Client: The site I want to cover is awkward. Broad, greasy aromatic side chains sit beside scattered acidic groups, so a binder has to bury oily surface and answer negative charge at once. The target is an SH3 domain-containing protein from Verrucomicrobiota, and the binder is a 64-residue minibinder. Here are the sequences.

Target: MKNRRYTANSDYTVVDRSPLQLVPGDVVTLGPEDQSWPGWVWVTSADRRGSYVPAEVIEARGEEGTAVVRQAFSARDLSVTRGESVEALREVRGWLWCRNAAGEEGWLPEFVLGAG
Starting binder: ERTLTARARDAVTGELVPVTVTAVDNPERGSVTVTLSREGVEQTQVAPSLEHGLEINQRKLRIR

Backbone model:
Amino acid sequence: MKNRRYTANSDYTVVDRSPLQLVPGDVVTLGPEDQSWPGWVWVTSADRRGSYVPAEVIEARGEEGTAVVRQAFSARDLSVTRGESVEALREVRGWLWCRNAAGEEGWLPEFVLGAG
Amino acid sequence: ERTLTARARDAVTGELVPVTVTAVDNPERGSVTVTLSREGVEQTQVAPSLEHGLEINQRKLRIR
């Protein structure tokens, strides 16, 4: 992690109150190919929540269109207001897992933080 | 206010489906409110631009 603190250069509001949560051993359905985010794969959980996840989070089960989760993953996104300071804790291919002053954590796309 | 058609992912199937997009500029905030609508269901986000709002919304279309 090269920079630990960022200032949001735009508002970013999240509407998903119940984001996908995965634990090792979960089985997910793979979605259609996605060219917009290399290294991210669309998955849908058994409770019908969908999200992109890093490809390393899952292991495909051949051509059946399913995969098994190998690592815990949360799809929670973080909402921010322009000018708000956040701490970036992890980066995965254009997305930063951040923590705000209230201790809330979640993903922010790097273009909200000026990292491009 | 601008209205256009785009594609977004259905949260259940993961398929790209057509949606109606309404964009309202918020110049005092430097942002755009982007609303996606399909079959009477709407999803709204605030993003730095229409293009960025559409990119985020392609992750999924959700109902609350």

Consultant: On the target, the aromatics include W37, W42, Y52, W95, W107 and F111, and the acids include D11, D16, D34 and D77. Structures and outcomes alike are computed here, not measured, so any statement about binding is a forecast from models. The models do not settle on how the starting binder sits, so it offers no contacts to compare against.

Client: Trial 1 is H52->R, in the binder's helix. What does it do?

Consultant: It is predicted to bind better than the starting design, so R52 is carried forward. In the new model, R52 lies against the target's F111. Arginine's long, flexible chain probably suits that ring, though with no reliable earlier pose, what H52 was doing stays unknown.

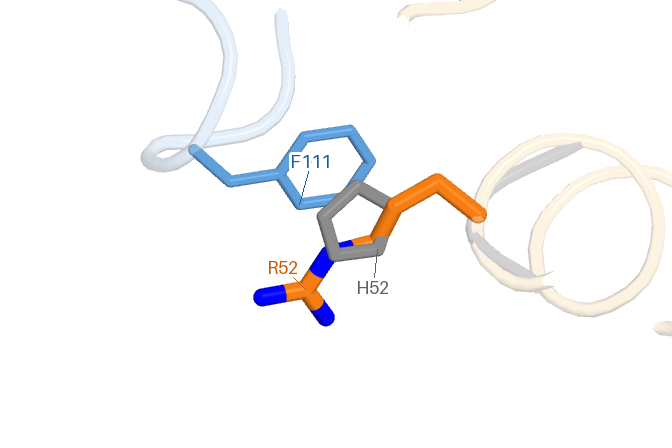
H52->R on the binder, with the old side chain in gray, the new one in orange and the target's F111 in blue. Dashes in these pictures mark polar contacts in a single prediction; only those that persist from model to model count as bonds in the text.

Client: Trial 2 pairs R9->P, on the first strand, with E55->Q, in the helix.

Consultant: The pair is predicted to bind about as well as the running best, which stays as it was. R9 rests on the target's W42 and hydrogen-bonds to its Y52; P9 keeps the first contact and loses the second. Position 55 stays against target W37 and adds S36, while the binder's R59 gains a salt bridge with target D34. Those gains may offset the lost hydrogen bond, but the two mutations can't be separated.

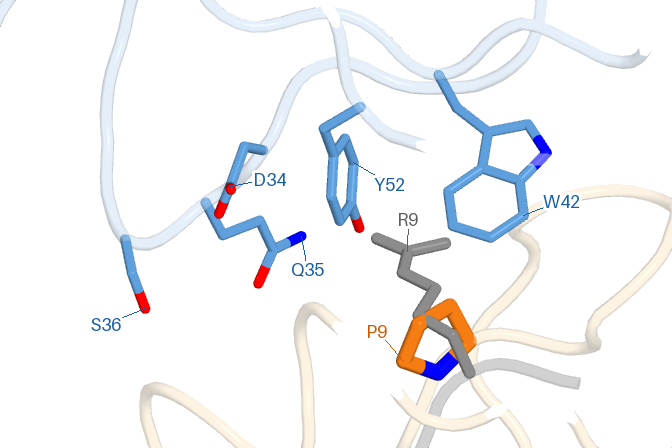
R9->P on the binder, with the target's D34, Q35, S36, W42 and Y52.

Client: Trial 3 returns to the helix position facing F111, with R52->Y.

Consultant: It is predicted to bind far worse than the running best, so R52 stays. R52 rests on target F111, but with Y52 the models no longer give a trustworthy pose. Tyrosine is stiffer and bulkier than arginine and lacks its charge, which may be why, though there are no new contacts to confirm it.

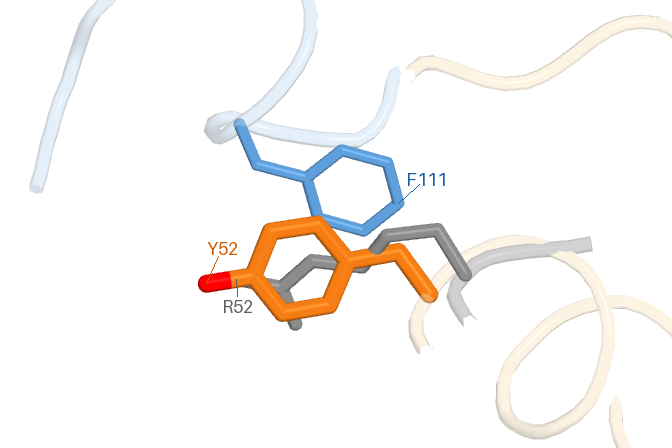
R52->Y on the binder, with the target's F111.

Client: Trial 4 combines D10->E on the first strand, G53->A in the helix and L61->M in the loop near the end of the chain.

Consultant: Together they are predicted to bind better, and all three join the running best. L61 only grazes the target's V15, whereas M61 settles against V14. Position 10 makes the same slight touch on target W42 either way, and position 53 has no steady contact before or after. Elsewhere, the binder's R9 now also rests on target Y52, and T13 gains a backbone hydrogen bond to W42. Methionine's longer, flexible chain may help at 61, but nothing here isolates it.

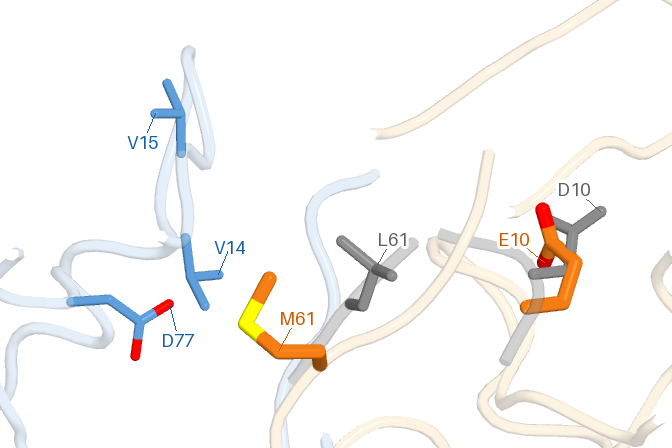
L61->M and D10->E on the binder, with the target's V14, V15 and D77.

Client: Trial 5 is G14->Y, on the second strand, plus P48->F, in a loop.

Consultant: This pair is predicted to bind far worse, and the running best is kept. G14 only brushes the target's P32 and W42, while P48 sits snugly against S10, F111 and V112. With both replaced, no dependable pose remains. Two large rings in place of two small residues may simply be too much bulk, but which one does the damage is unclear.

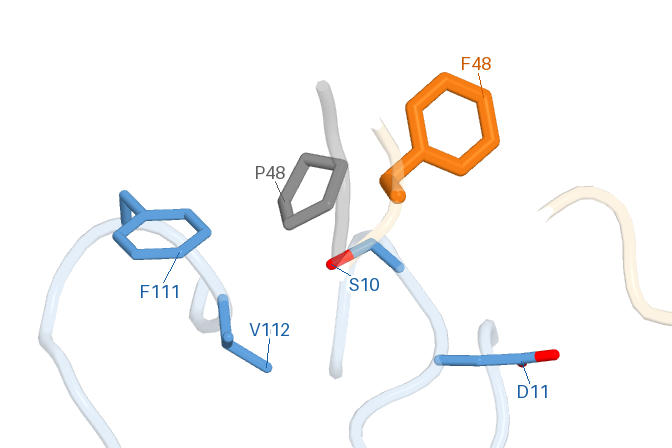
P48->F on the binder, with the target's S10, D11, F111 and V112.

Client: Trial 6 is A47->G, on the fourth strand, right beside P48.

Consultant: It is predicted to bind about equally well, so A47 remains. Alanine makes only glancing contact with the target's S10 and D11, and glycine does much the same, reaching Y12 as well. Both residues are tiny, so there is probably little to lose.

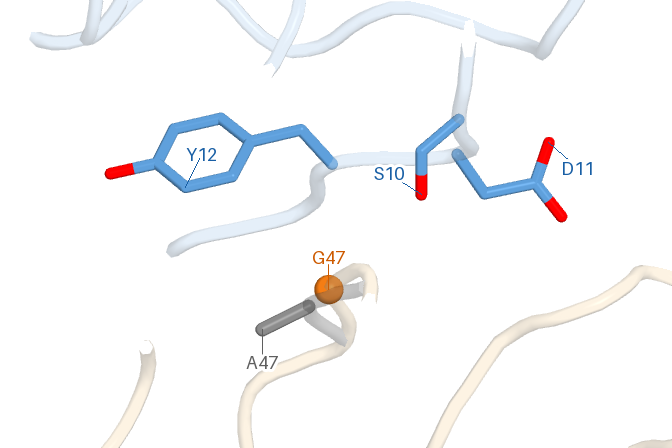
A47->G on the binder, with the target's S10, D11 and Y12.

Client: Trial 7 is K60->L, in the helix, plus R64->H, at the tail.

Consultant: The pair is predicted to bind worse than the running best and is not kept. K60 lies across the target's W37, W95 and W107, its side chain hydrogen-bonds to the backbone of A75, and it forms a salt bridge with D77. L60 holds none of this steadily. R64's salt bridge with target D16 also goes. The binder's R59 moves in on D77 and W95, but R9 leaves Y52, and backbone hydrogen bonds from A11 to G50 and from V12 to W42 disappear. Losing positive charge beside target acids is a likely cause, with the blame shared between the two mutations.

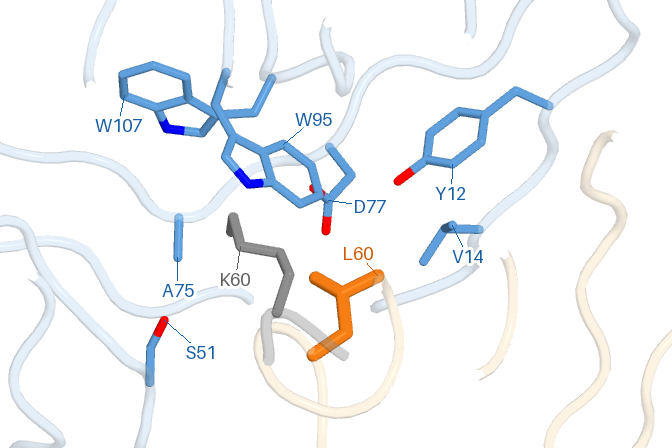
K60->L on the binder, with the target's Y12, V14, S51, A75, D77, W95 and W107.

Client: Trial 8 tests the loop proline by itself, with P48->I.

Consultant: It is predicted to bind far worse, so P48 stays in the running best. The proline touches target S10, F111 and V112, and with isoleucine the pose is no longer reliable. Isoleucine is greasy too, so oiliness alone is evidently not enough; proline's compact, rigid shape may be what matters.

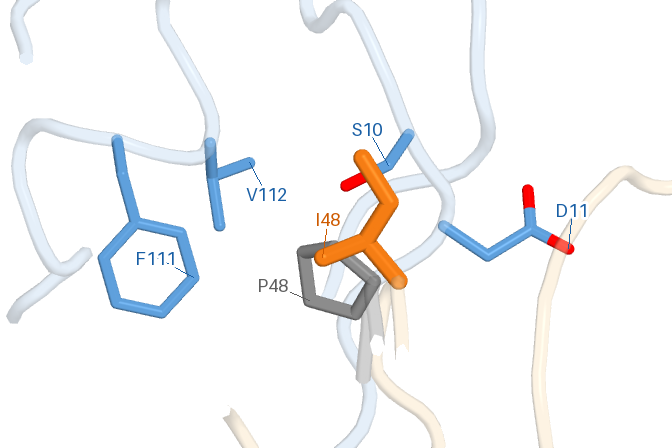
P48->I on the binder, with the target's S10, D11, F111 and V112.

Client: Trial 9 is R52->E, in the helix.

Consultant: It is predicted to bind worse, and R52 is retained. Both side chains rest on the target's F111, so the listed contacts don't explain the drop. The reversal from positive to negative charge is the obvious suspect, given how many acids the target carries around this site.

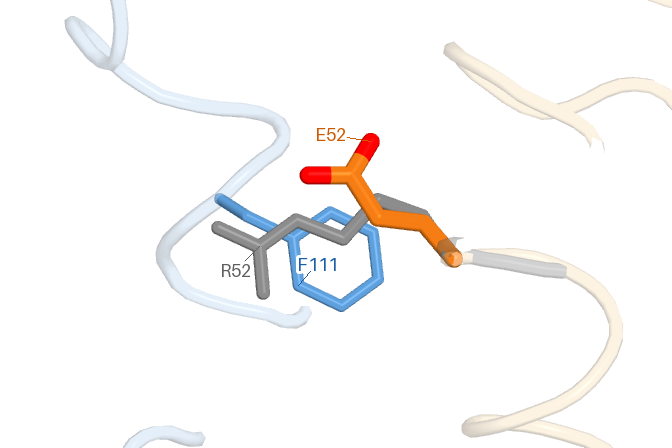
R52->E on the binder, with the target's F111.

Client: Trial 10 is E28->M, in a loop.

Consultant: It is predicted to bind about the same, and E28 stays. The contact here is a hydrogen bond from the binder's backbone to target R82, and it survives the swap. The neighboring R29 loses its packing against target D11, at no evident cost. Because the contact doesn't use the side chain, tolerance is unsurprising.

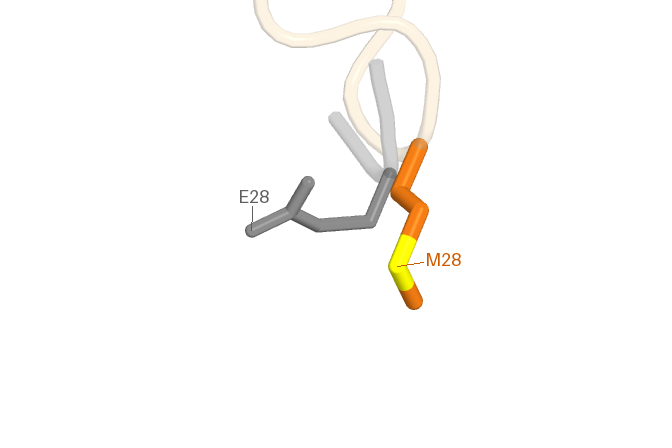
E28->M on the binder, with no target residue close enough to be drawn.

Client: Trial 11 joins T44->E, on the fourth strand, R52->Q, in the helix, and M61->F, in the end loop.

Consultant: The trio is predicted to bind no better or worse to any clear degree, so the running best is unchanged. Position 44 has no steady target contact either way. Q52 still rests on target F111, and F61 keeps V14 while adding Y12 and D77. The larger ring at 61 may make up for something lost elsewhere, but the combination hides any separate effects.

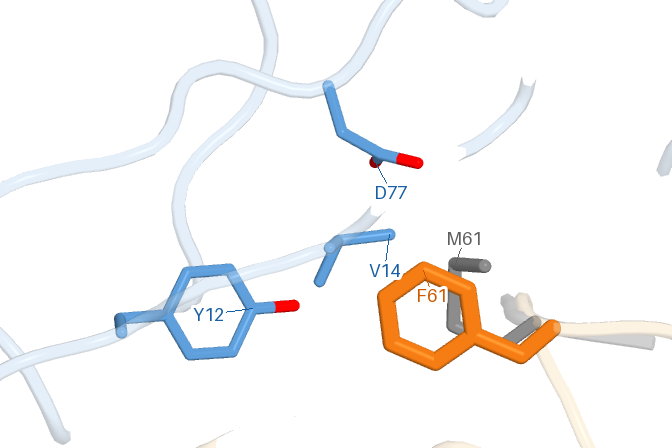
M61->F on the binder, with the target's Y12, V14 and D77.

Client: Trial 12 is A47->M, on the fourth strand.

Consultant: It is predicted to bind far better than the running best, and M47 is carried forward. A47 only grazes target S10 and D11, while M47 lies firmly against Y12. Around it, the binder's I56 swaps Y12 for P109, and R29 loses its packing on D11. A longer, greasy side chain covering an aromatic ring is the likely reason.

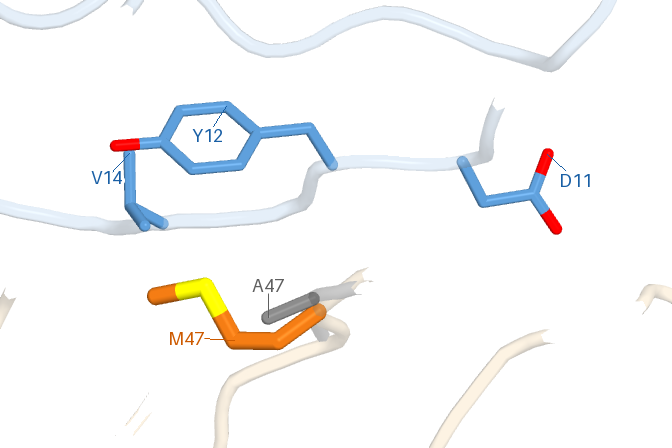
A47->M on the binder, with the target's D11, Y12 and V14.

Client: Trial 13 is R7->K, on the first strand.

Consultant: It is predicted to bind about equally well, so R7 stays. Neither side chain has a steady target contact, and the charge is unchanged. The only listed difference is that the binder's I56 no longer touches target P109.

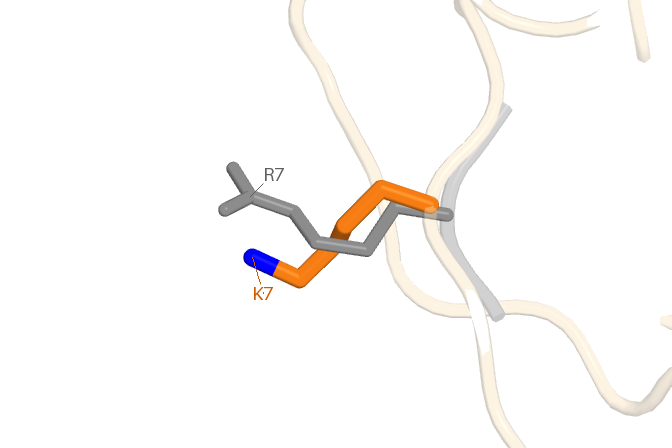
R7->K on the binder, with no target residue close enough to be drawn.

Client: Trial 14 is R9->E, further along that strand.

Consultant: It is predicted to bind far worse, and R9 is kept. In the running best, R9 forms a salt bridge with target D34, rests on W42 and Y52, and hydrogen-bonds to Y52. E9 has no steady contact, and the whole binder shifts. Q45 and R62 pick up V14 and Y52, but backbone hydrogen bonds from A11 to G50 and V12 to T44 are lost, as is the one from R59's side chain to the backbone of S36. Placing a negative charge near D34 probably drives the binder off.

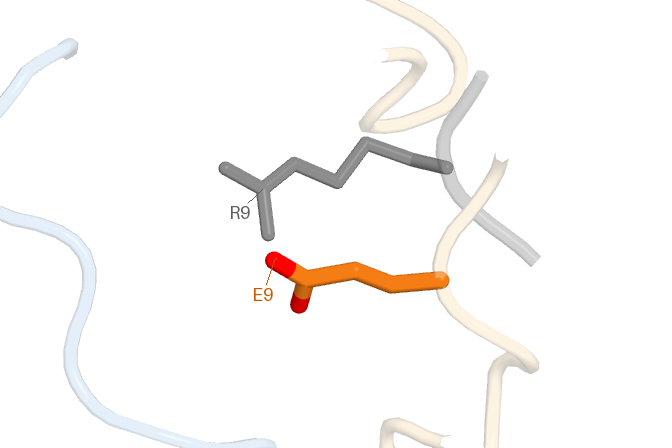
R9->E, with the old binder laid onto the new pose and no target residue close enough to be drawn.

Client: Trial 15 keeps a positive charge there with R9->K, and adds R29->I, in a loop.

Consultant: The pair is predicted to bind far worse, so neither mutation is kept. K9 still rests on target W42 and Y52 and hydrogen-bonds to Y52, but the salt bridge with D34 is gone. I29 keeps the backbone hydrogen bond to R82, yet gives up R29's salt bridge with D11. The binder's R62 also leaves S51. Two missing salt bridges would fit the drop, though not how it divides between them.

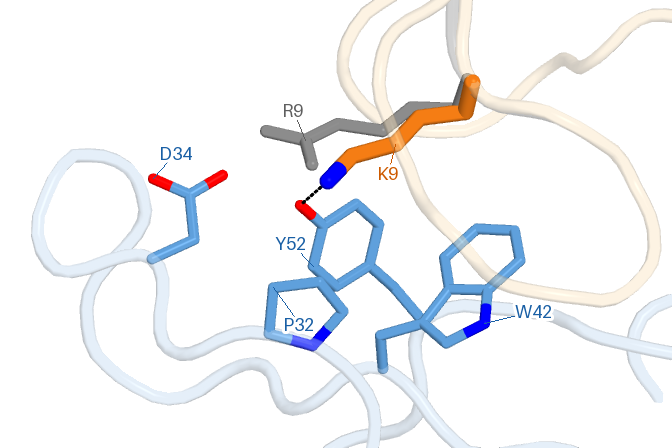
R9->K on the binder, with the target's P32, D34, W42 and Y52.

Client: Trial 16 is R29->Y plus P48->H, both in loops.

Consultant: This one is predicted to bind far worse, leaving the running best in place. R29 has its salt bridge with target D11 and P48 sits on S10 and F111; with both replaced, the pose can't be trusted. Tyrosine can't supply arginine's charge and histidine lacks proline's compactness, so either could be responsible.

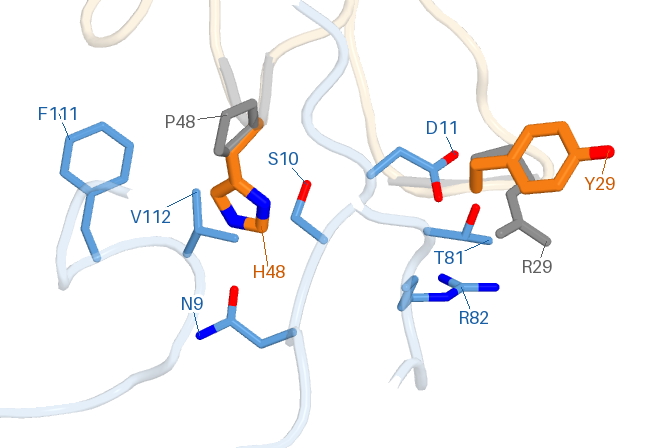
P48->H and R29->Y, laid onto the earlier design's pose, with the target's N9, S10, D11, T81, R82, F111 and V112.

Client: Trial 17 is E1->M, at the start of the chain, plus T44->E, on the fourth strand.

Consultant: Together they are predicted to bind better, and both enter the running best. The contacts don't say why: position 1 touches nothing steadily before or after, and position 44 only grazes the target's T13 in both versions.

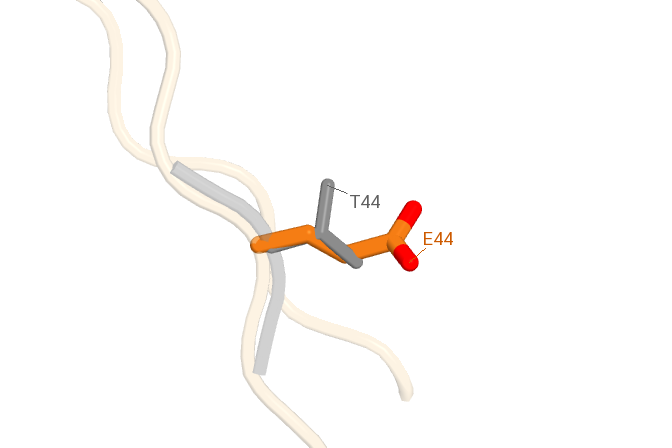
T44->E on the binder, with no target residue close enough to be drawn.

Client: Trial 18 is M47->V, on the fourth strand.

Consultant: It is predicted to bind about as well, so M47 stays. Both side chains rest on target Y12, and with valine the binder's I56 returns to Y12 too. Either greasy side chain seems able to cover that ring.

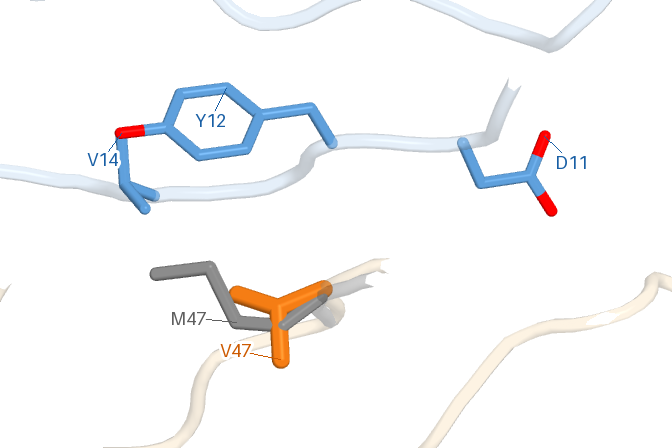
M47->V on the binder, with the target's D11, Y12 and V14.

Client: Which design comes out on top overall?

Consultant: The running best after trial 17, which is predicted to bind far better than the starting design and has a confident modelled pose. It carries E1->M + D10->E + T44->E + A47->M + H52->R + G53->A + L61->M.

Final binder: MRTLTARAREAVTGELVPVTVTAVDNPERGSVTVTLSREGVEQEQVMPSLERALEINQRKMRIR

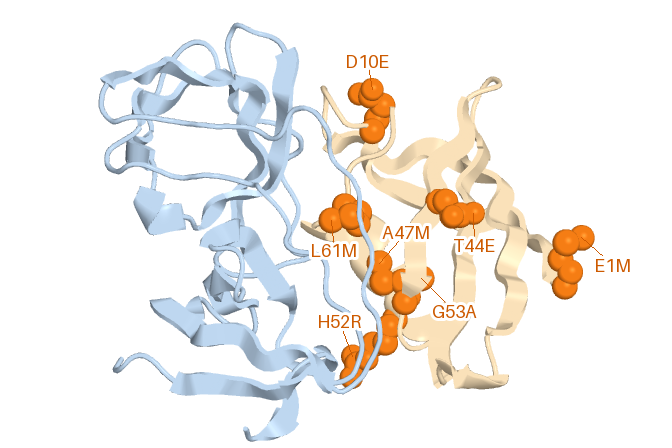
The whole final complex, with the target in pale blue, the binder in pale orange and the side chains that differ from the start as orange spheres.

Client: So what does this target want from a binder?

Consultant: The predictions favor positive charge near the target's acids, joined to greasy contact with its aromatics. At binder position 9, arginine meets D34, W42 and Y52, and glutamate is strongly disfavored. Lysine fared badly only alongside a change at 29, and proline was tolerated alongside E55->Q in an earlier background, so the case for arginine alone is less certain. R29 pairs with D11 and K60 with D77, the latter also covering W37, W95 and W107. Keeping both looks prudent, although each was tested only in combination.

At 47, a medium or long greasy side chain suits Y12: methionine far outdoes alanine, and valine matches methionine. At 48, keep proline. Isoleucine alone is predicted to be far worse, and phenylalanine and histidine failed in pairs. At 52, arginine is the best supported choice against F111; tyrosine and glutamate are disfavored, while glutamine passed only within a trio. At 61, methionine or phenylalanine can cover V14, again judged only in combinations.

Preserve the backbone hydrogen bonds too, from binder A11, V12, T13, E28, R29 and V46 to the target's G50, T44, W42, R82 and T13; R82 serves both E28 and R29. Side chains at 7 and 28 look freer to vary. Above all, avoid negative charge at 9 or 52, and avoid replacing the proline at 48.